# Design review: a minibinder for the class III anaerobic ribonucleotide reductase small component

The starting design is a 64-residue minibinder that lays two helices and their connecting loop against the small component of a bacterial class III anaerobic ribonucleotide reductase. Every structure here, and every gain, loss or unchanged result, is computed rather than measured.

Target sequence, possibly one domain of the protein: MAILRYSEYDIVLQEVPNEISLCFTITGCPLACEGCHSEHIWNPNFGQPLTLSLLEKLIEKYEGTISCVLFMGGEWDIDELLKFIAIAKEKNLKTALYTGLNIKQVARKYPQLLERLDYIKTGKWIPSLGGLDSKITNQHLLEIKTGKILNHFFWKE

Starting binder: NEKRRRRIRRQLRATRRAYDETYRAIYVAKRIEGYADFSPEVRALLRTLFALLIRIKALMAQLA

Co-folded model of the target and the binder:
């Protein structure tokens, strides 16, 4: 049975504006991203197993210091990802996902994410368009409850 | 009243400055000085940052 794995976790301060996020970098993305140079991102056997117990322990360890749990990837095993999202919500943390899928693909393939997440960043990496700090990017960071696009937090000024 | 709102805006600016300073201190501690994420130094800074974030959100709510 497939298990989500992660290559690293860290506390990140910019990836979700106005949140202090425990972030897991999930490995094994089935969509190779252009410009992705790390084997561990697309290698499904790389990294450590992400378990419910590990997530609970880390949330407890960082109690009073984090406001959000961010998953960079993982929607390709939606049943497992939803379990991790549920734990974070149970602990009164916001939940966020970075995905290479666009919003229409998310709505079609994984509508549960739009029901349960607080934030989602969509859009594959296209080098010529840049990331969230680019005014011409195809990527959007969405606050789901309000429908607001939050990209402006990443612009200088 | 407008006097109260001006005081809240001053408090918000001061709190955001403290947030930015704490943010930079975390960056320095982790990236320049090599402190681990779970070290007492980094955790103390993270607790400070969290408290400042909560205060910023509370002050913004008072201006809504």
């Amino acid at each position: 049975m497939a298990i989500l794995r992660y290559s690293e976790y860290d506390i990140v301060l910019q990836e979700v504006p106005n949140e202090i996020s425990l972030c897991f970098t999930i490995t094994g993305c089935p969509l190779a991203c252009e410009g992705c140079h790390s084997e561990h991102i697309w290698n499904p056997n790389f990294g450590q197993p992400l378990t419910l117990s590990l997530l609970e322990k880390l949330i407890e360890k960082y109690e009073g210091t984090i406001s959000c749990v961010l998953f960079m990837g993982g929607e390709w095993d939606i049943d497992e990802l939803l379990k991790f999202i549920a734990i974070a919500k149970e602990k009164n943390l916001k939940t966020a996902l970075y995905t290479g899928l666009n919003i229409k693909q998310v709505a079609r393939k994984y509508p549960q994410l739009l029901e349960r997440l607080d934030y989602i960043k969509t859009g594959k990496w296209i080098p010529s368009l840049g990331g969230l700090d680019s005014k011409i990017t195809n990527q959007h960071l969405l606050e789901i409850k309000t429908g607001k696009i939050l990209n402006h937090f990443f612009w200088k000024e | 009243n407008e006097k109260r709102r001006r005081r809240i805006r001053r408090q918000l600016r001061a709190t955001r400055r403290a947030y930015d300073e704490t943010y930079r201190a975390i960056y320095v501690a982790k990236r320049i000085e090599g402190y681990a994420d779970f070290s007492p130094e980094v955790r103390a800074l993270l607790r400070t940052l969290f408290a400042l974030l909560i205060r910023i959100k509370a002050l913004m709510a008072q201006l809504a």

On binder helix 1, Y23 and I26 rest against target L13, Y23 hydrogen-bonds to target Q14, and K30 and R31 form salt bridges with target D10. In the binder's loop, D37 lies near target D10 and F38 touches target Y9, K61 and Y62. Helix 2 sets L46, R47, L49, F50 and L53 across a surface made of target I11, L13, N18, I20 and the loop from G64 to S67. Farther along, binder K57 pairs with target E19.

Each mutant is built on the current lead, initially the starting design, and is compared with it. Edits always refer to binder positions.

## F38D

The loop residue F38 lies against target Y9, K61 and Y62. With aspartate in its place, the mutant scores far above the starting design and becomes the current lead. D38 forms a salt bridge with target K61, while neighboring D37 gains contact with target I11 and a hydrogen bond to its backbone. Pairing with the lysine, perhaps helped by a reseated loop, seems worth more than the aromatic contacts.

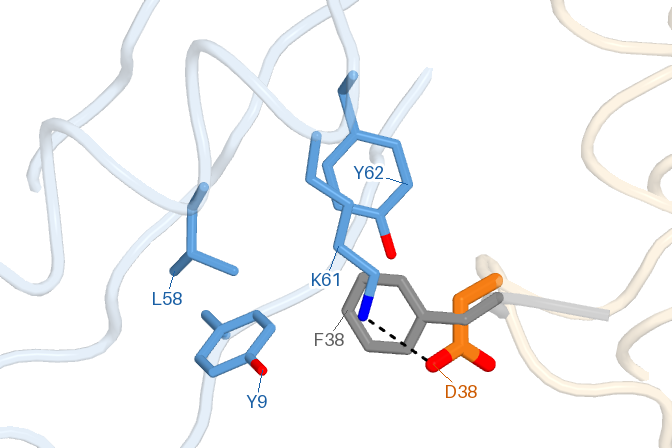
F38D beside target Y9, L58, K61 and Y62, with the old side chain gray, the new one orange and target residues blue. Throughout, dashed lines are the polar contacts of just the one model drawn; some don't hold up in repeat predictions, and the text doesn't count them.

## K30M

Methionine replaces the helix 1 lysine that pairs with target D10 and hydrogen-bonds to the backbone of target I11. By the model, this mutant is far less likely to bind and is set aside. It has no reliable placement on the target, plausibly because methionine offers neither a charge nor a hydrogen-bond donor.

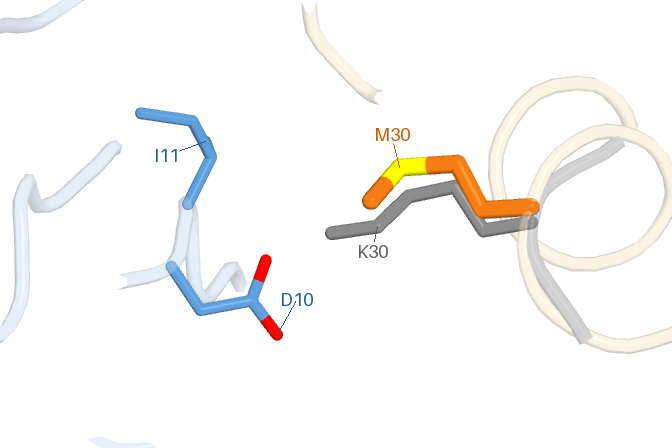
K30M with target D10 and I11.

## F50R

On helix 2, F50 covers target I20 and the loop from G64 to S67. Arginine here underperforms the current lead in silico, so phenylalanine stays. R50 hydrogen-bonds to the backbone of target I66 but no longer reaches I20 or S67. A charged group is probably a poor match for this partly hydrophobic patch.

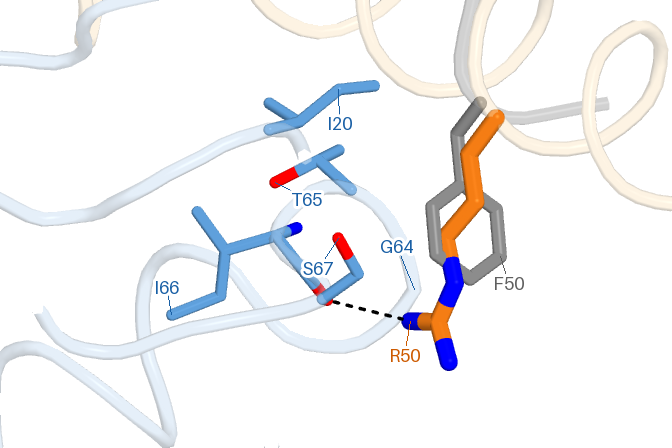
F50R with target I20 and G64 to S67.

## Y23D

Binder Y23, which leans on target L13 and Q14 and hydrogen-bonds to the latter, becomes aspartate. The edit is computed to be favorable and joins F38D in the current lead. D23 keeps a hydrogen bond to target Q14 while giving up the ring's packing. A short polar side chain appears sufficient, though the contacts do not explain why it does better.

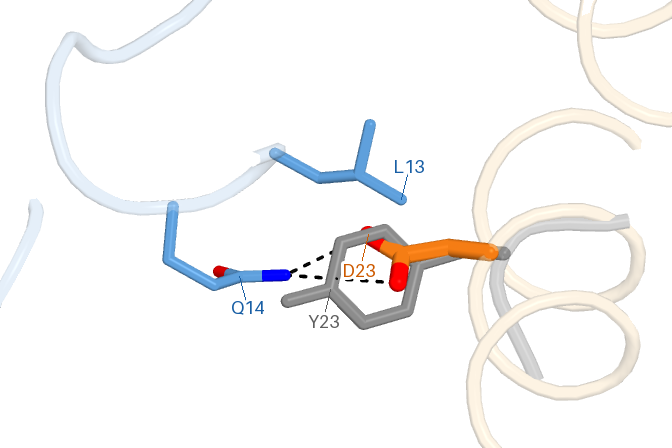
Y23D next to target L13 and Q14.

## F50N

This edit puts asparagine where F50 spans target I20 and G64 to S67. The mutant scores below the current lead and is dropped. N50 hydrogen-bonds to the backbone of target G64 but touches only G64 and T65. As with arginine, a new hydrogen bond apparently cannot make up for lost nonpolar bulk.

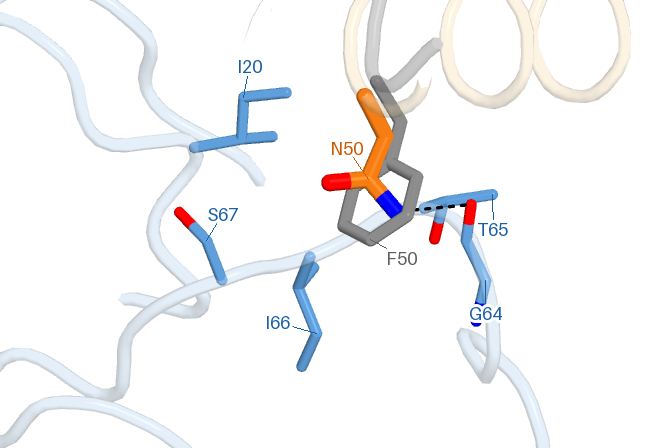
F50N with target I20 and G64 to S67.

## L46A

Binder L46, in contact with target I11 and T65, is shortened to alanine. The change is computed to be strongly unfavorable, and leucine is retained. No dependable bound arrangement emerges. A methyl group is probably too small to fill the space against these target residues.

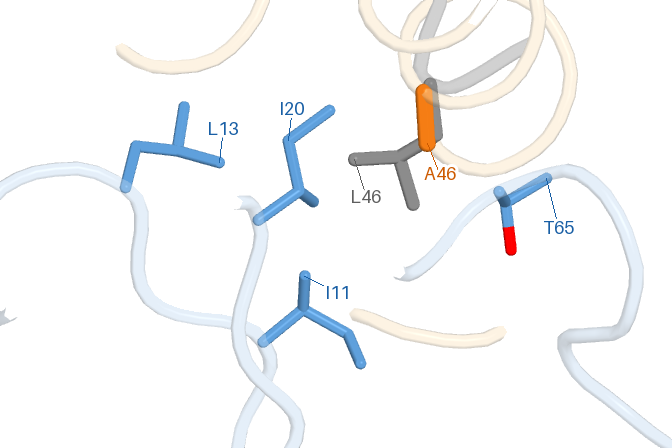
L46A laid onto the earlier design's pose, with target I11, L13, I20 and T65.

## R47L

Leucine takes the place of R47, which rests on target T65. The mutant scores far below the current lead and is not kept. Its position on the target is uncertain. Arginine's modest contact does not explain so large an effect.

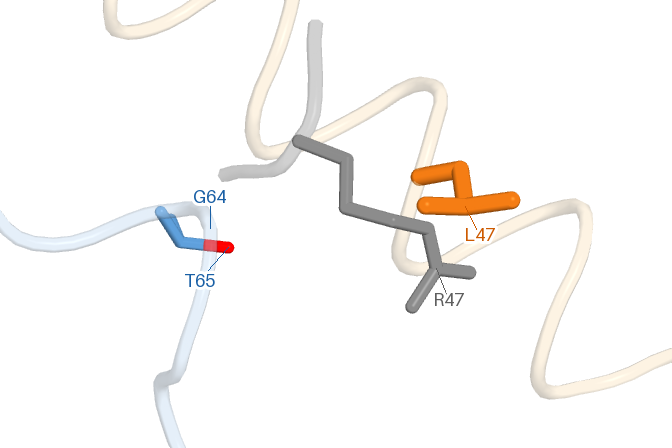
R47L near target G64 and T65.

## F50M

Methionine is substituted for the F50 ring that covers target I20 and G64 to S67. The mutant scores about level with the current lead, which stays as it is. M50 touches target I20, T65, I66 and S67. Elsewhere, binder R16 gains a hydrogen bond to target N18, and D23 meets target L13. A flexible hydrophobic chain seems able to stand in for the ring.

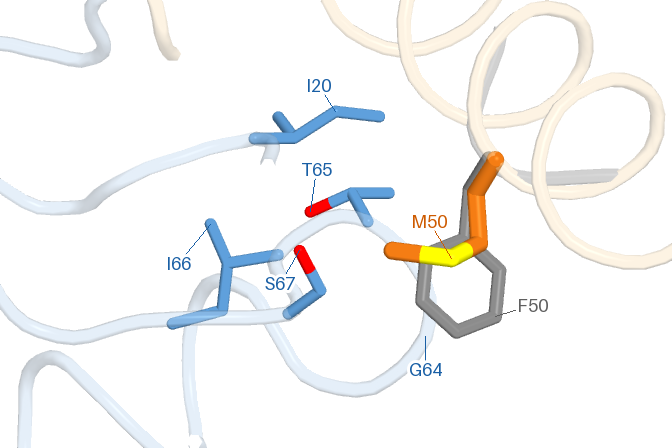
F50M with target I20 and G64 to S67.

## L53K

Binder L53 sits against target N18 and I20. A lysine here makes the design far less likely to bind, by the model, and is not adopted. The complex cannot be placed with confidence. Although the acidic target E19 is nearby, the cost of bringing a charge against target I20 may dominate.

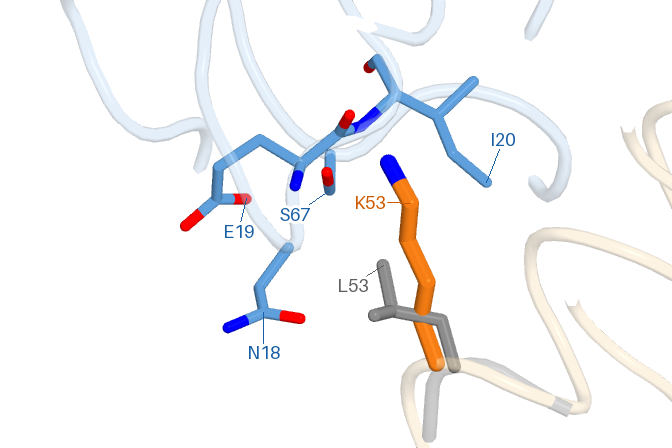
L53K laid onto the earlier design's pose, with target N18, E19, I20 and S67.

## K30S

Serine replaces K30, the partner of target D10 and of the I11 backbone. In silico the mutant underperforms by a wide margin, so lysine remains. There is no trustworthy pose to inspect. Serine is polar but probably too short to reach either partner, and together with K30M this suggests that the current lead relies on a long polar side chain here.

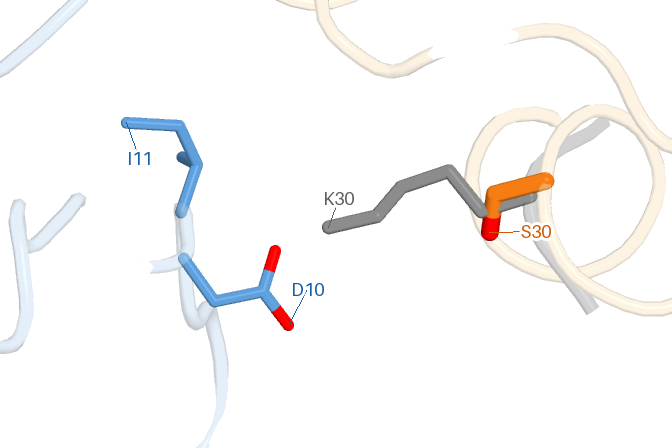
K30S laid onto the earlier design's pose, with target D10 and I11.

## D37L

Binder D37 touches target I11 and Y62, hydrogen-bonds to the I11 backbone and sits close to the like charge of target D10. With leucine instead, the mutant far outperforms the current lead in silico and replaces it. L37 nestles against target D10, I11 and Y62. Binder D38 gains a hydrogen bond to target Y62 and loses its packing against K61, though the salt bridge remains. Binder R43 also meets target Y62, and D23 meets target L13. The likely benefit is relief of charge repulsion together with better nonpolar cover.

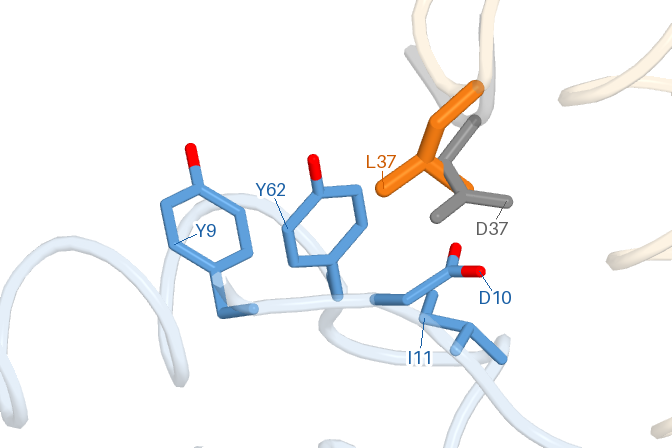
D37L among target Y9, D10, I11 and Y62.

## L49A

On helix 2, L49 contacts target L13 and I20. Trimming it to alanine makes the design more likely to bind, by the model, and the edit is carried forward. A49 still touches target L13, and binder Y19 now lies against target L13 and I20 and hydrogen-bonds to the L13 backbone. The smaller residue seems to make room for the tyrosine. That apparently outweighs the loss of the D38 and R43 interactions with target Y62 and of the R47 contact with target T65.

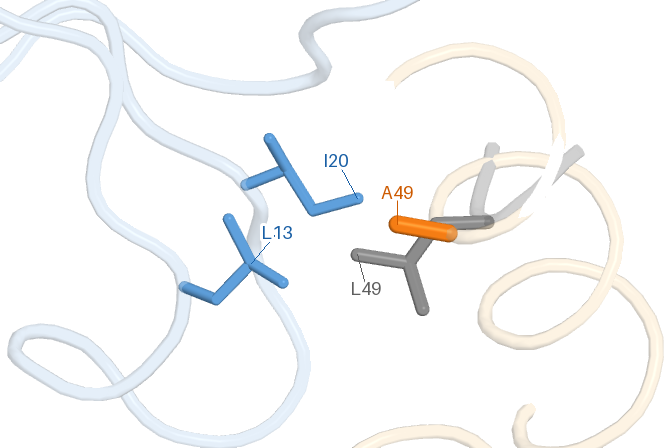
L49A beside target L13 and I20.

## Y19F

This edit removes the hydroxyl from binder Y19, which lies on target L13 and I20 and hydrogen-bonds to the L13 backbone. The computed effect is about neutral, and tyrosine stays. F19 keeps the ring contacts without the hydrogen bond, while binder A49 loses touch with target L13 and D23 settles against target Q14. The ring probably matters more than its hydroxyl.

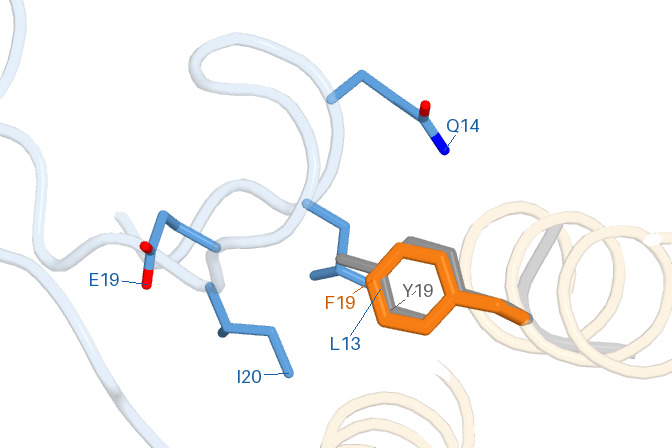
Y19F with target L13, Q14, E19 and I20.

## K30Q

In the current lead, K30 still pairs with target D10 but no longer bonds to the I11 backbone. The glutamine mutant scores about the same and is not carried forward. Q30 only grazes target D10, so the salt bridge appears dispensable here. Glutamine may be long and polar enough where methionine and serine were not, or the intervening edits may have reduced reliance on this position. These mutants cannot separate the two explanations.

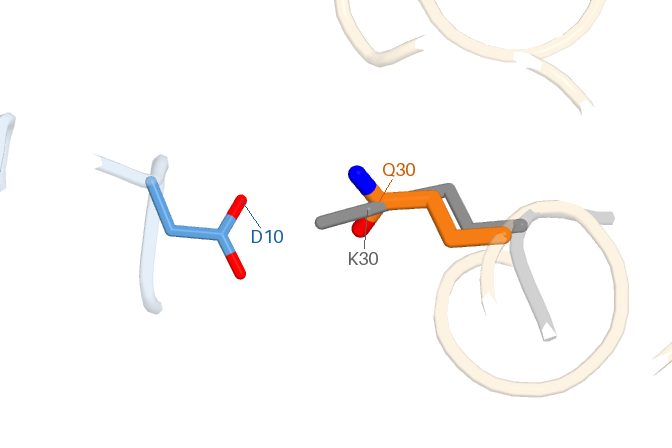
K30Q near target D10.

## R43Q

Binder R43, which hydrogen-bonds to the backbone of target K61, becomes glutamine. By the model, the mutant is about as likely to bind as the current lead, which is retained. Q43 rests on target Y62, and binder D38 hydrogen-bonds to that tyrosine, while D23 adds contact with target Q14. Packing is lost between L37 and target D10 and between D38 and target K61. The exchanges seem to cancel.

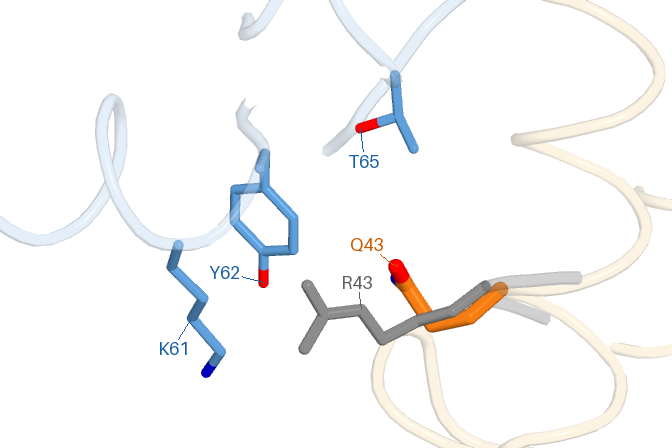
R43Q with target K61, Y62 and T65.

## L53V

Valine replaces L53, now in contact with target N18, E19 and I20. In silico there is little to choose between them, and leucine stays. V53 loses target E19 but still meets N18 and I20. Set beside L53K, made on an earlier lead, this suggests that nonpolar character matters more than exact size.

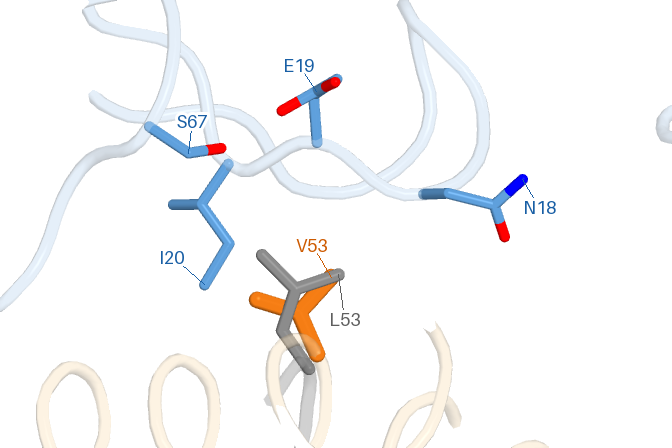
L53V with target N18, E19, I20 and S67.

## F50W

Binder F50, which now covers target I20, G64, T65 and I66, is enlarged to tryptophan. The edit is computed to be roughly neutral and is not kept. W50 trades target I20 for S67 and hydrogen-bonds to the G64 backbone. Binder R43 and L46 gain contact with target Y62, as D23 does with target Q14. Arginine and asparagine also left I20 and bonded to the backbone, so tryptophan's broad nonpolar face may be what sets it apart, though the lead has changed since.

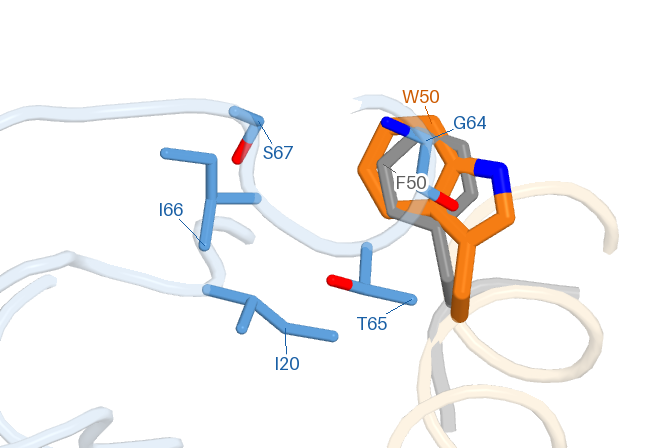
F50W with target I20 and G64 to S67.

## F50M in the Y23D+D37L+F38D+L49A background

Methionine again replaces F50 over target I20 and G64 to I66, this time with L37 and A49 present. The mutant scores on a par with the current lead, which keeps phenylalanine. M50 contacts target I20, T65 and I66. Binder R47 regains target T65, and K57 touches target N18 and hydrogen-bonds to its backbone. The same result in both backgrounds suggests that aromaticity is optional here.

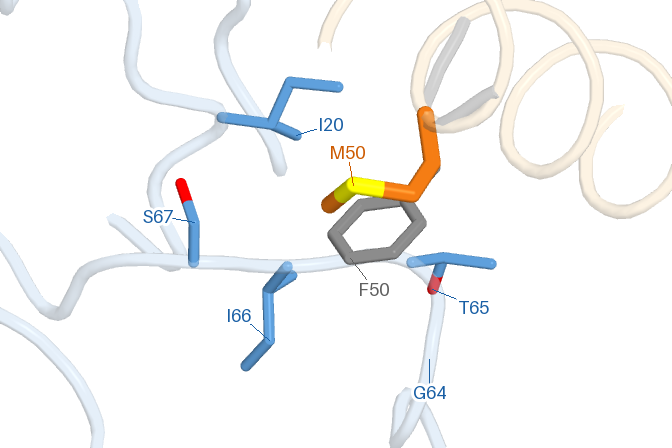
F50M in this background, with target I20 and G64 to S67.

## Y23D+D37L+F38D+L49A

The best design of the series carries Y23D+D37L+F38D+L49A. It scores far above the starting design, and its interface is predicted with confidence.

Final binder: NEKRRRRIRRQLRATRRAYDETDRAIYVAKRIEGYALDSPEVRALLRTAFALLIRIKALMAQLA

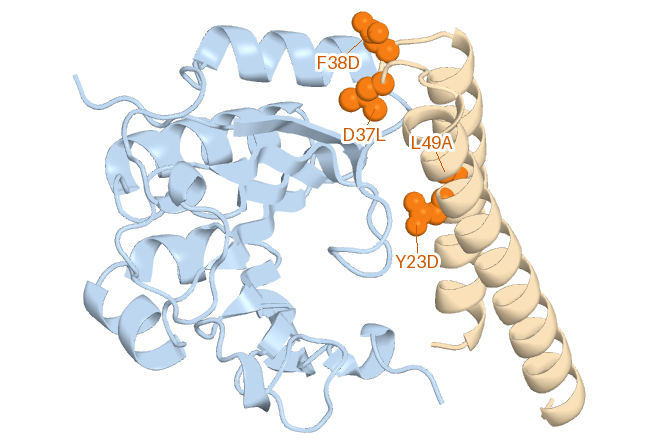
The final complex, with the target pale blue, the binder pale orange and the side chains of Y23D+D37L+F38D+L49A as orange spheres.

## What this target wants from a binder

The predictions favor a hydrophobic center over target I11, L13, I20 and the loop around T65, with polar partners around it. On binder helix 2, that means leucine rather than alanine at 46, a large nonpolar residue at 50 (phenylalanine, methionine or tryptophan) and leucine or valine at 53. More bulk is not always favored: alanine at 49 appears to let an aromatic ring at binder position 19 reach target L13 and I20.

The largest computed gains come from matching the binder's loop to nearby charges, with aspartate at 38 facing target K61 and leucine at 37 beside target D10 and I11. On helix 1, aspartate at 23 is preferred to tyrosine as a partner for target Q14. Lysine at 30 suits target D10, and glutamine does about as well in the final background.

The predictions argue against an acid at binder position 37, arginine or asparagine at 50, and lysine at 53. Methionine or serine at 30 and leucine at 47 are also strongly disfavored, although they were tried only on earlier leads.